# Tuning a helical minibinder against a Chitinophaga DUF4476 protein

The target, a DUF4476 domain-containing protein from Chitinophaga: MKKVVSIVPMLLLACTLSFAQDAKGLSFYGHYVTAQSMIKSAMKYSDPEKIALFLNEANRATMNAKAMFNTVKKKLTTKEANDMDLALDFLLNWSNKEYFEDQDVMKAVLWFNLNDTKQQKTIAKLLK

The starting 74-residue minibinder: SRRERRRAFVRALAKMVLGVDELPDEDQREVRAAITELLRWALEEAGGEVTPEAERRLEELERLYRRARRRARR

Computed backbone of the complex, before any changes:
Amino acid sequence: MKKVVSIVPMLLLACTLSFAQDAKGLSFYGHYVTAQSMIKSAMKYSDPEKIALFLNEANRATMNAKAMFNTVKKKLTTKEANDMDLALDFLLNWSNKEYFEDQDVMKAVLWFNLNDTKQQKTIAKLLK
Amino acid sequence: SRRERRRAFVRALAKMVLGVDELPDEDQREVRAAITELLRWALEEAGGEVTPEAERRLEELERLYRRARRRARR
């Protein structure tokens, strides 16, 4: 009844602990990308029901990301953390809209265009 | 109509932003800079109107984007 008792459990524990640490960063990453994607998707439609569906998902994802951010932001510089707080506020603001005027879409496209690369680098940093 | 042209303009820009992340870094930088210049001009100087100049600039941007996409498929 005595087998690979000491090495296999230790490896499983190490894997689960490492996975748990990575899971917080991965969860934040997933929520952020979901919110971003849902807002971008909502901007392609005029149908209020489709817009609301995407924005409700974006709102939920944004709130989940914000709730987790204090847990993961220790890995970031002050500037990176401040920029991410602004990005989360942007996502929250757009996810609370009921519809988009064309100027809203243009402003959001400009914001994503200026910030996506920086924010992708930041959230990728949280996966390490 | 004027509303339809503006919506088409906006949708074309949104589509490019969705795809720009897939480009090689140098091409991505060039396309993002061109998107930024067009949108800043359209929002700040043209008051959000889709003029013939805005459409011409969009066509040039779309050509730049398509070339970059072809390079990315290599």

The site centred on a helical stretch of the target from D102 to T117, where hydrophobic V105, M106, V109 and L110 lay between charged and polar residues. Target K40 and K44 formed a neighbouring rim. The binder met this surface with its first two helices.

Every structure and binding outcome here came from computer prediction, and none was measured. Each mutant was built on the best design so far, called the current lead, and compared with it.

## Around the edges of the site

The first mutant was L18D/R32Y. Binder L18 lay against target K40 and K44, while binder R32 hydrogen-bonded to target N113. In this variant, the predicted association was weaker than in the current lead, and no reliable binding pose emerged. Tyrosine may have been unable to reproduce arginine's hydrogen bonds, although the new aspartate could also have been responsible.

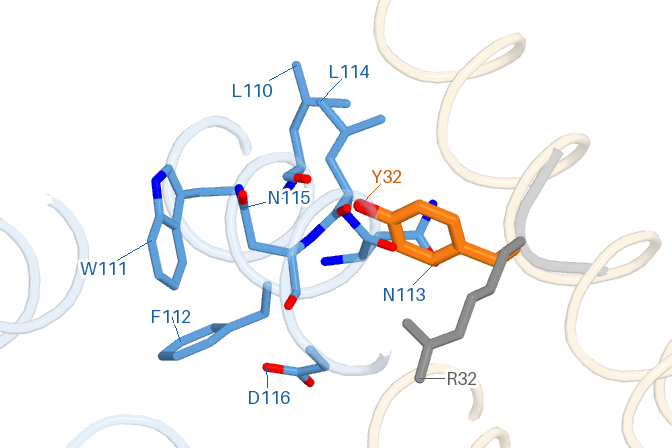
R32Y near target N113 and D116, overlaid on the earlier pose, with the old side chain gray, the new one orange and target residues blue. These views use one predicted model apiece and draw its polar contacts as dashes; the description keeps to bonds found in a majority of the models.

L43M/G48P changed a helix 2 leucine resting on target M106 and K107, and a loop glycine that grazed target Q103 and M106. With both in place, the binder was predicted to underperform the current lead. Its position was uncertain, leaving flexible methionine and backbone-restricting proline as equally possible causes.

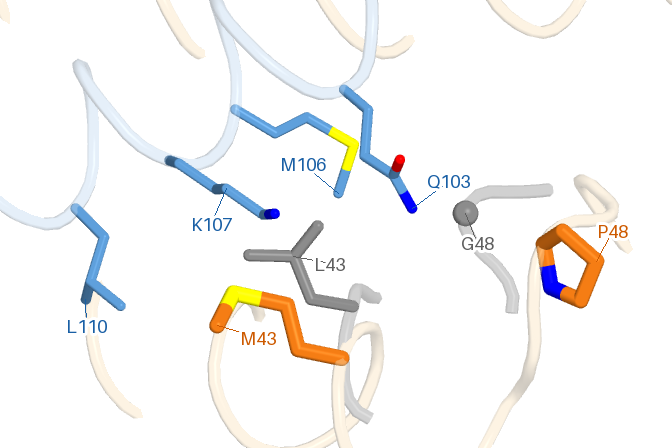
L43M/G48P with target Q103, M106, K107 and L110.

In R11F/I35A, the original binder R11 only brushed target K44, Y45 and S46, whereas binder I35 leaned on target N113. Here, predicted binding got worse, with no dependable pose. Alanine might have left a gap beside the asparagine, or phenylalanine might have suited the polar rim poorly.

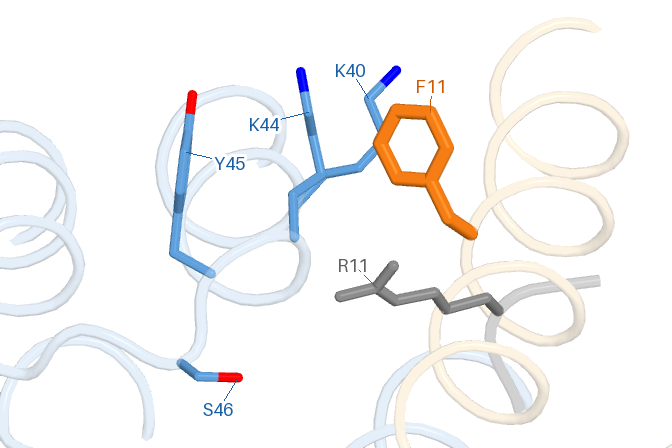
R11F beside target K44, Y45 and S46.

R6K/Q28R altered both ends of the site, where binder R6 formed a salt bridge with target D102 and binder Q28 hydrogen-bonded to target T117. This mutant was expected to bind less readily and could not be placed with confidence. Lysine keeps the charge but lacks arginine's broad hydrogen-bonding group, which may have mattered, though its effect was not isolated.

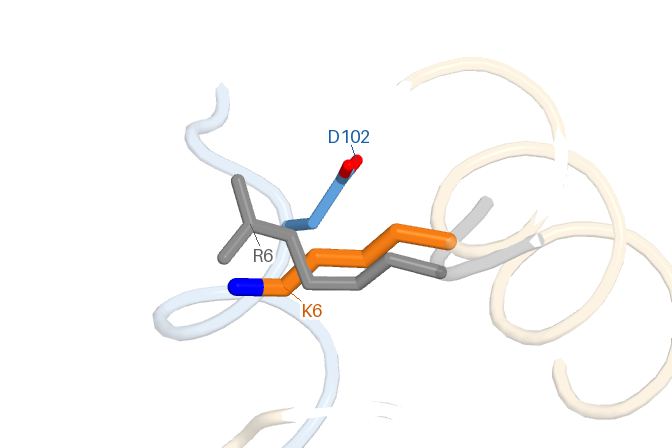
R6K beside target D102.

## Beside target V109 and N113

Next came L13R/T36S. Binder L13 lightly touched target V109, and binder T36 sat against target L110 and L114 while hydrogen-bonding to target N113. The pair yielded a binder predicted to grip less firmly than the current lead, without a trustworthy pose. Serine retains the hydroxyl but loses a methyl group, and arginine brings charge to a hydrophobic spot, so either could have hurt.

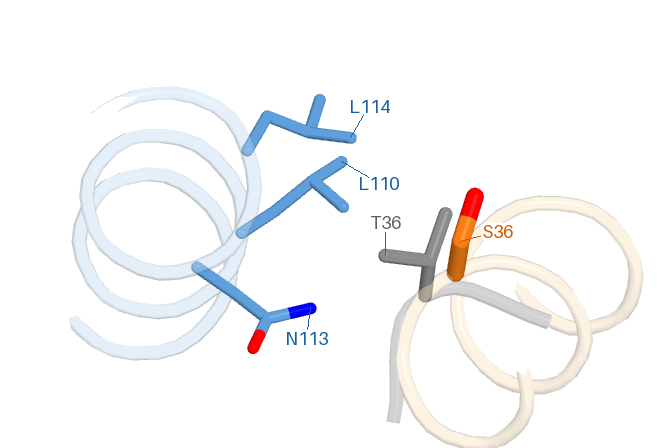
T36S near target L110, N113 and L114, superimposed on the earlier pose.

L13F/A14E replaced two binder residues that only skimmed target V109. With these substitutions made, binding was judged likely to be poorer. No clear pose was available to explain why, though added bulk or a carboxylate beside the valine could have been unwelcome.

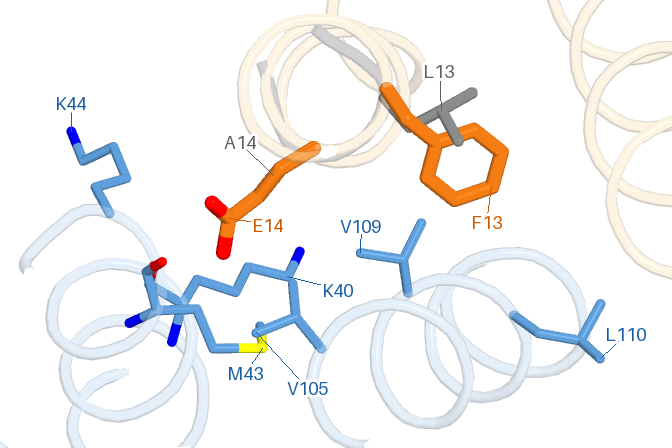
L13F/A14E near target M43, K44 and V109, superimposed on the earlier pose.

R32M/L43M put methionine in place of both the arginine bonded to target N113 and the leucine against target M106 and K107. In this variant, the modelled interaction was weaker than in the current lead, and the docking was uncertain. Methionine cannot mimic arginine's side-chain hydrogen bonds, but L43M had also appeared in an earlier unsuccessful mutant, so the cause stayed open.

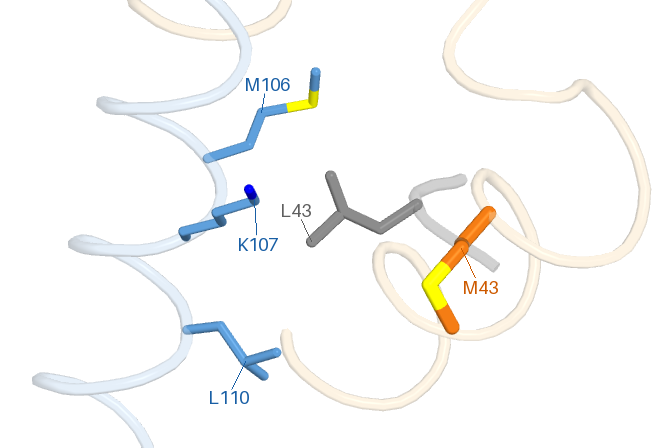
L43M near target M106, K107 and L110, overlaid on the earlier pose.

## The hydrophobic patch around target M106

V10L enlarged a helix 1 residue nestled among target D102, V105 and M106. With leucine in place, the binder fell short of the current lead in the prediction and had no convincing pose. Since hydrophobic character was preserved, the likely issue was size or shape in a space that suited valine.

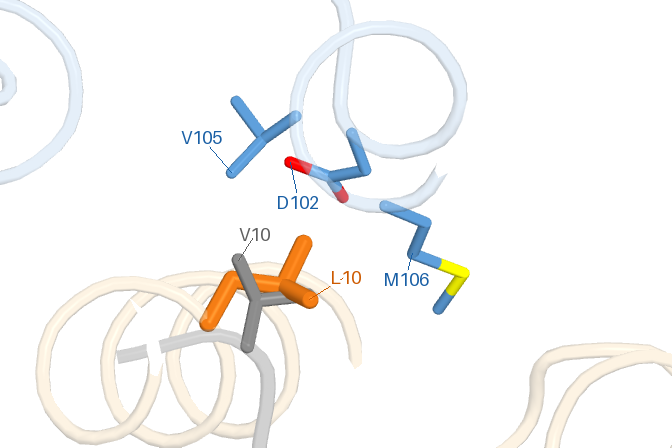
V10L among target D102, V105 and M106.

L43E introduced a negative charge where binder L43 had covered target M106 and K107. For this substitution, computed binding got worse, and the pose was again unreliable. Although glutamate could in principle pair with the lysine, the position seemed to depend on leucine's nonpolar fit.

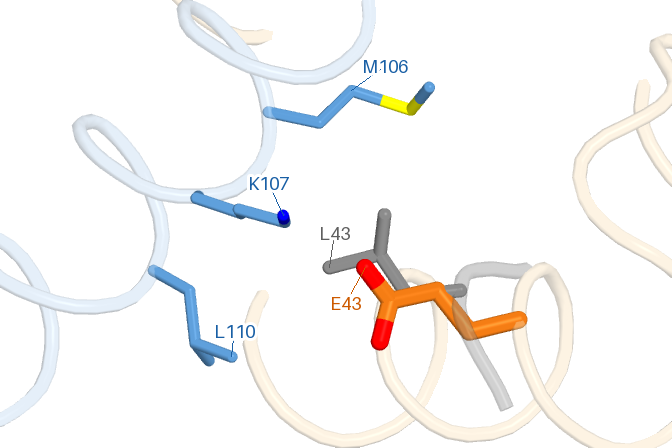
L43E near target M106 and K107, superimposed on the earlier pose.

R32A/L39K cut back the arginine at target N113 and changed the leucine spanning target M106, V109 and L110. The resulting binder was expected to engage less readily, with no well-defined placement. Burying lysine among hydrophobic residues is usually costly, and losing the arginine's hydrogen bonds may have contributed too.

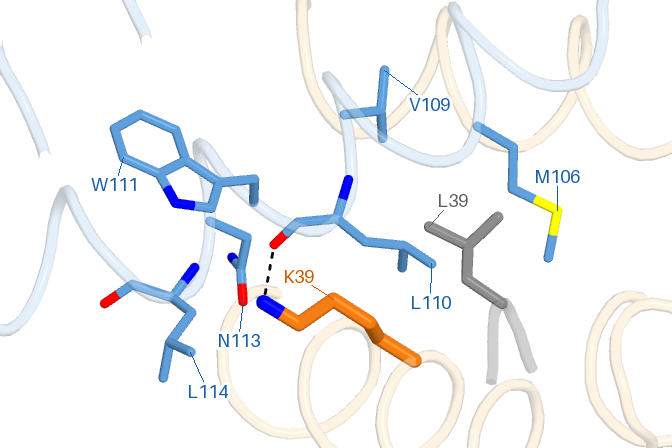
L39K facing target M106, V109 and L110.

D21N/L39F neutralized a binder aspartate close to the like-charged target D116 and put an aromatic ring at the leucine touching target M106, V109 and L110. It gave a binder whose predicted grip was less firm than the current lead's. Without a credible pose, one could only suspect that crowding by the ring outweighed any relief of repulsion.

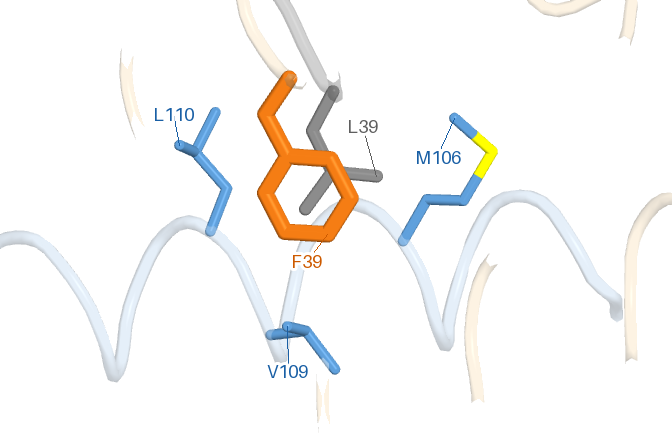
L39F facing target M106, V109 and L110.

F9A/L13Y removed the binder ring lying against target M106 and added one where binder L13 grazed target V109. With this exchange, binding was expected to be poorer, and the binder's position remained doubtful. Tyrosine one turn along the helix perhaps could not make up for the lost phenylalanine.

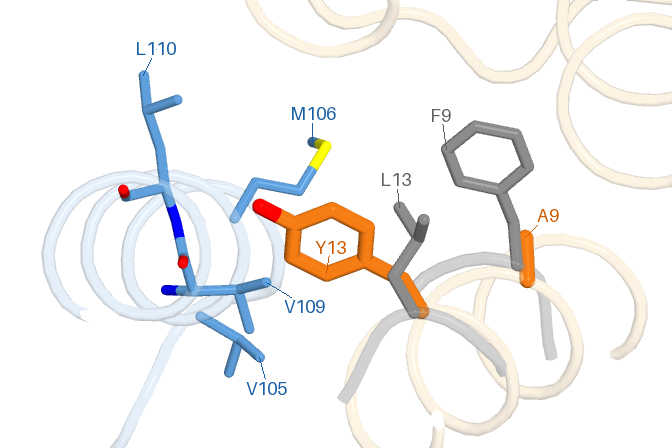
F9A/L13Y near target V105, M106, V109 and L110, overlaid on the earlier pose.

## Helix 1 and the lysine rim

K15L changed a binder lysine that had no consistent contact with the target. In this variant, predicted binding was stronger than in the current lead. The new leucine settled against target K44, although binder Q28 lost its hydrogen bond to target T117. A lysine's long hydrocarbon stem can serve as a nonpolar surface, and leucine probably used it while removing a positive charge from a positive neighbourhood. K15L became the current lead.

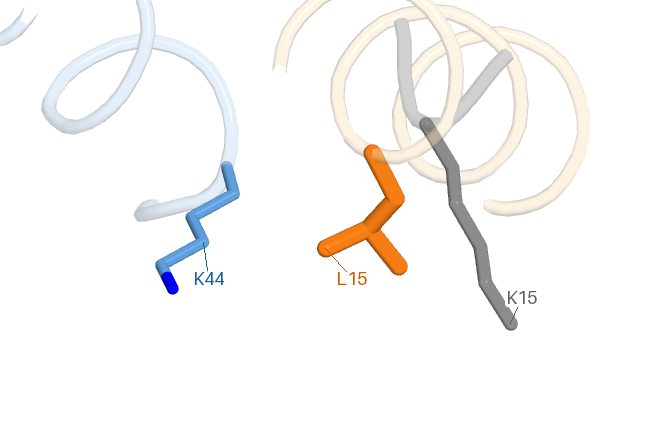
K15L beside target K44.

L15M/L18A revisited that leucine at target K44 and shortened binder L18, which then rested on target K40. With both in place, the binder was predicted to outperform the current lead. Binder M15 kept the contact with target K44, binder A18 only brushed target K40, and binder A14 now met target K44 as well. A flexible side chain paired with a smaller one may have let helix 1 seat better, though neither was tested alone. Both were carried forward.

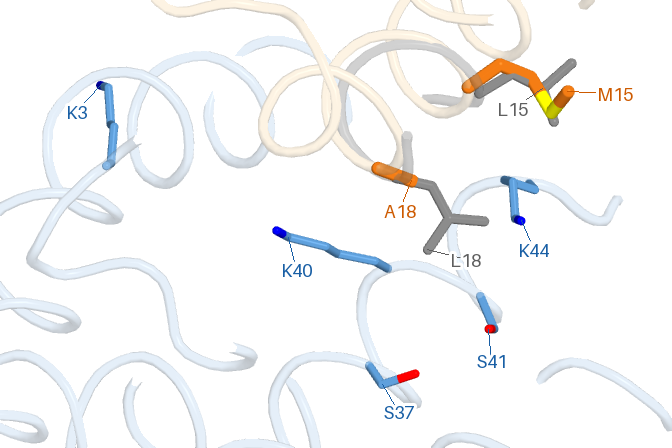
L15M/L18A near target S37, K40, S41 and K44.

## Across the core and along helix 2

L43Q placed a neutral polar side chain where binder L43 contacted target M106 and K107. This time, predicted binding got much worse. The glutamine made no lasting contact, binder A14 parted from target K44, and binder T36 no longer leaned on target L110. A new hydrogen bond from binder R11 to the backbone of target Y45 did not compensate. These distant changes suggested that the leucine helped position the whole binder.

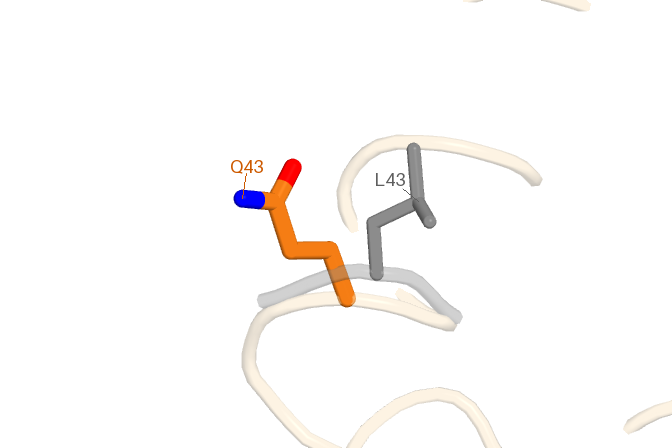
L43Q with the previous binder laid onto the new pose, and no target residue near enough to draw.

V10I added a methylene group to the binder valine among target D102, V105 and M106. The mutant was expected to bind less readily than the current lead. Isoleucine touched the same residues, so the contacts did not explain the decline. Together with V10L, it suggested little room for anything larger than valine.

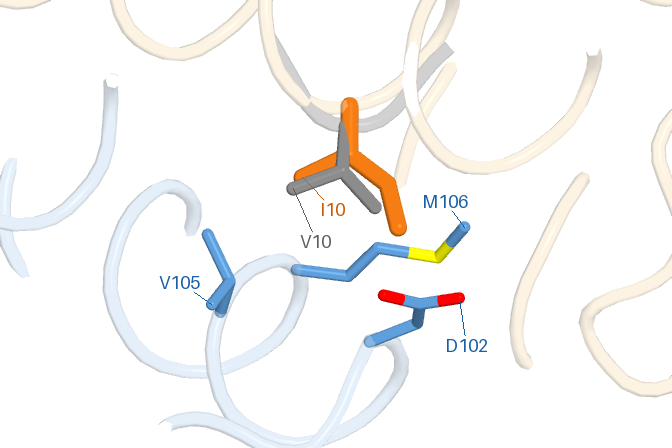
V10I among target D102, V105 and M106.

D25Y/R32L replaced a binder aspartate lying against target K2 and the arginine hydrogen-bonded to target N113. It produced a binder predicted to hold on far less firmly, with no secure pose. Every mutant lacking binder R32 had fared worse, which pointed to a role for its polar tip, but each also carried another substitution.

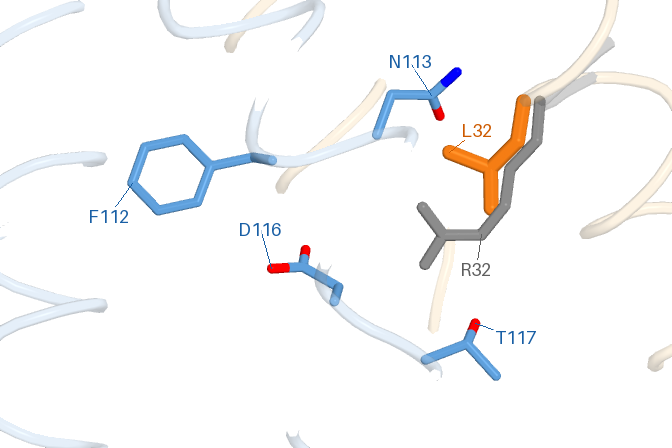
R32L near target F112, N113, D116 and T117, superimposed on the earlier pose.

L13F/L43F enlarged two binder leucines, the first by then resting on target V109 and the second on target M106 and K107. With both rings introduced, binding was forecast to be far poorer, and no pose could be trusted. Crowding at either position was plausible, since hydrophobicity helps only when the shape fits.

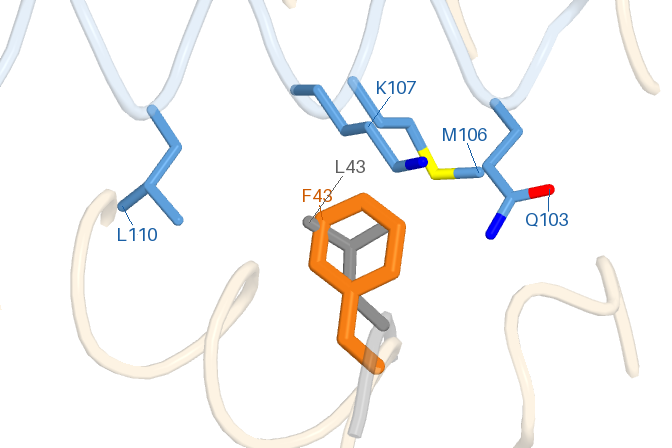
L43F near target Q103, M106, K107 and L110, overlaid on the earlier pose.

Q28E/A42V changed two lightly engaged binder residues, the glutamine skimming target T117 and the alanine skimming target M106. In this variant, the predicted interaction was stronger than in the current lead. Binder V42 pressed against target M106, while binder E28 stayed marginal at target T117. Elsewhere, binder R11 came to lie along target K44, and binder D21 no longer sat close to target D116. Fuller coverage of the methionine and less repulsion could explain the gain, although neither substitution could be credited alone. Both were kept.

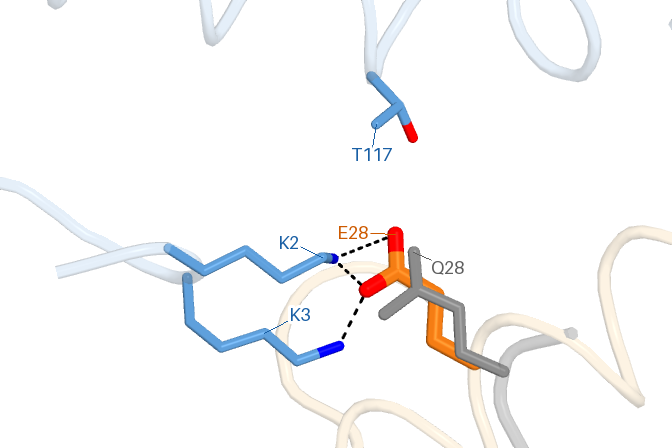
Q28E near target K2, K3 and T117.

## The interface as a whole

The best design carried K15M/L18A/Q28E/A42V relative to the start: SRRERRRAFVRALAMMVAGVDELPDEDEREVRAAITELLRWVLEEAGGEVTPEAERRLEELERLYRRARRRARR

It was predicted to bind far better than the starting design, and its interface was modelled with confidence.

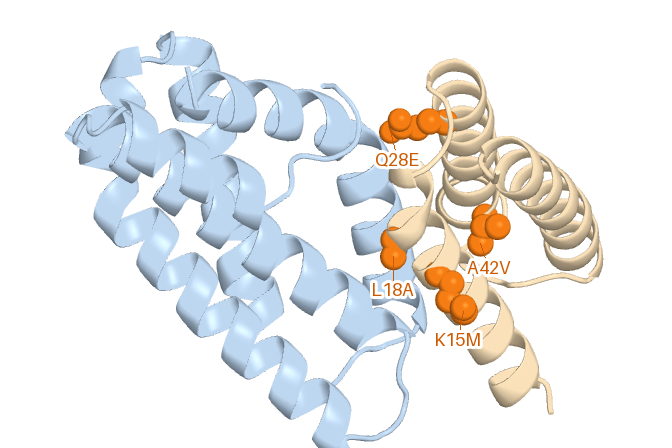
The final complex, with the target pale blue, the binder pale orange and side chains differing from the start as orange spheres.

The predictions favored a closely fitted hydrophobic core over target V105, M106, V109 and L110, supplied by binder F9, V10, V17, L39, V42 and L43. Valine was preferred at binder position 10 and leucine at 43, the clearest cases because single substitutions tested them.

Around that core, the favored design used arginines and a hydroxyl. Binder R6 paired with target D102, and binder R7 and R11 hydrogen-bonded to the target's K44 to S46 segment. Binder R32 and T36 hydrogen-bonded to target N113, with binder I35 alongside, and the same arginine formed a salt bridge with target D116. At the lysine rim, the predictions preferred a nonpolar residue at binder position 15, best as methionine combined with alanine at 18.

They argued against enlarging binder V10 or making binder L43 polar or charged. Less conclusively, they disfavored replacing binder R32 or putting rings or charges at binder positions 13 and 39. The predicted gains came from mutants that kept the central contacts intact and adjusted their margins.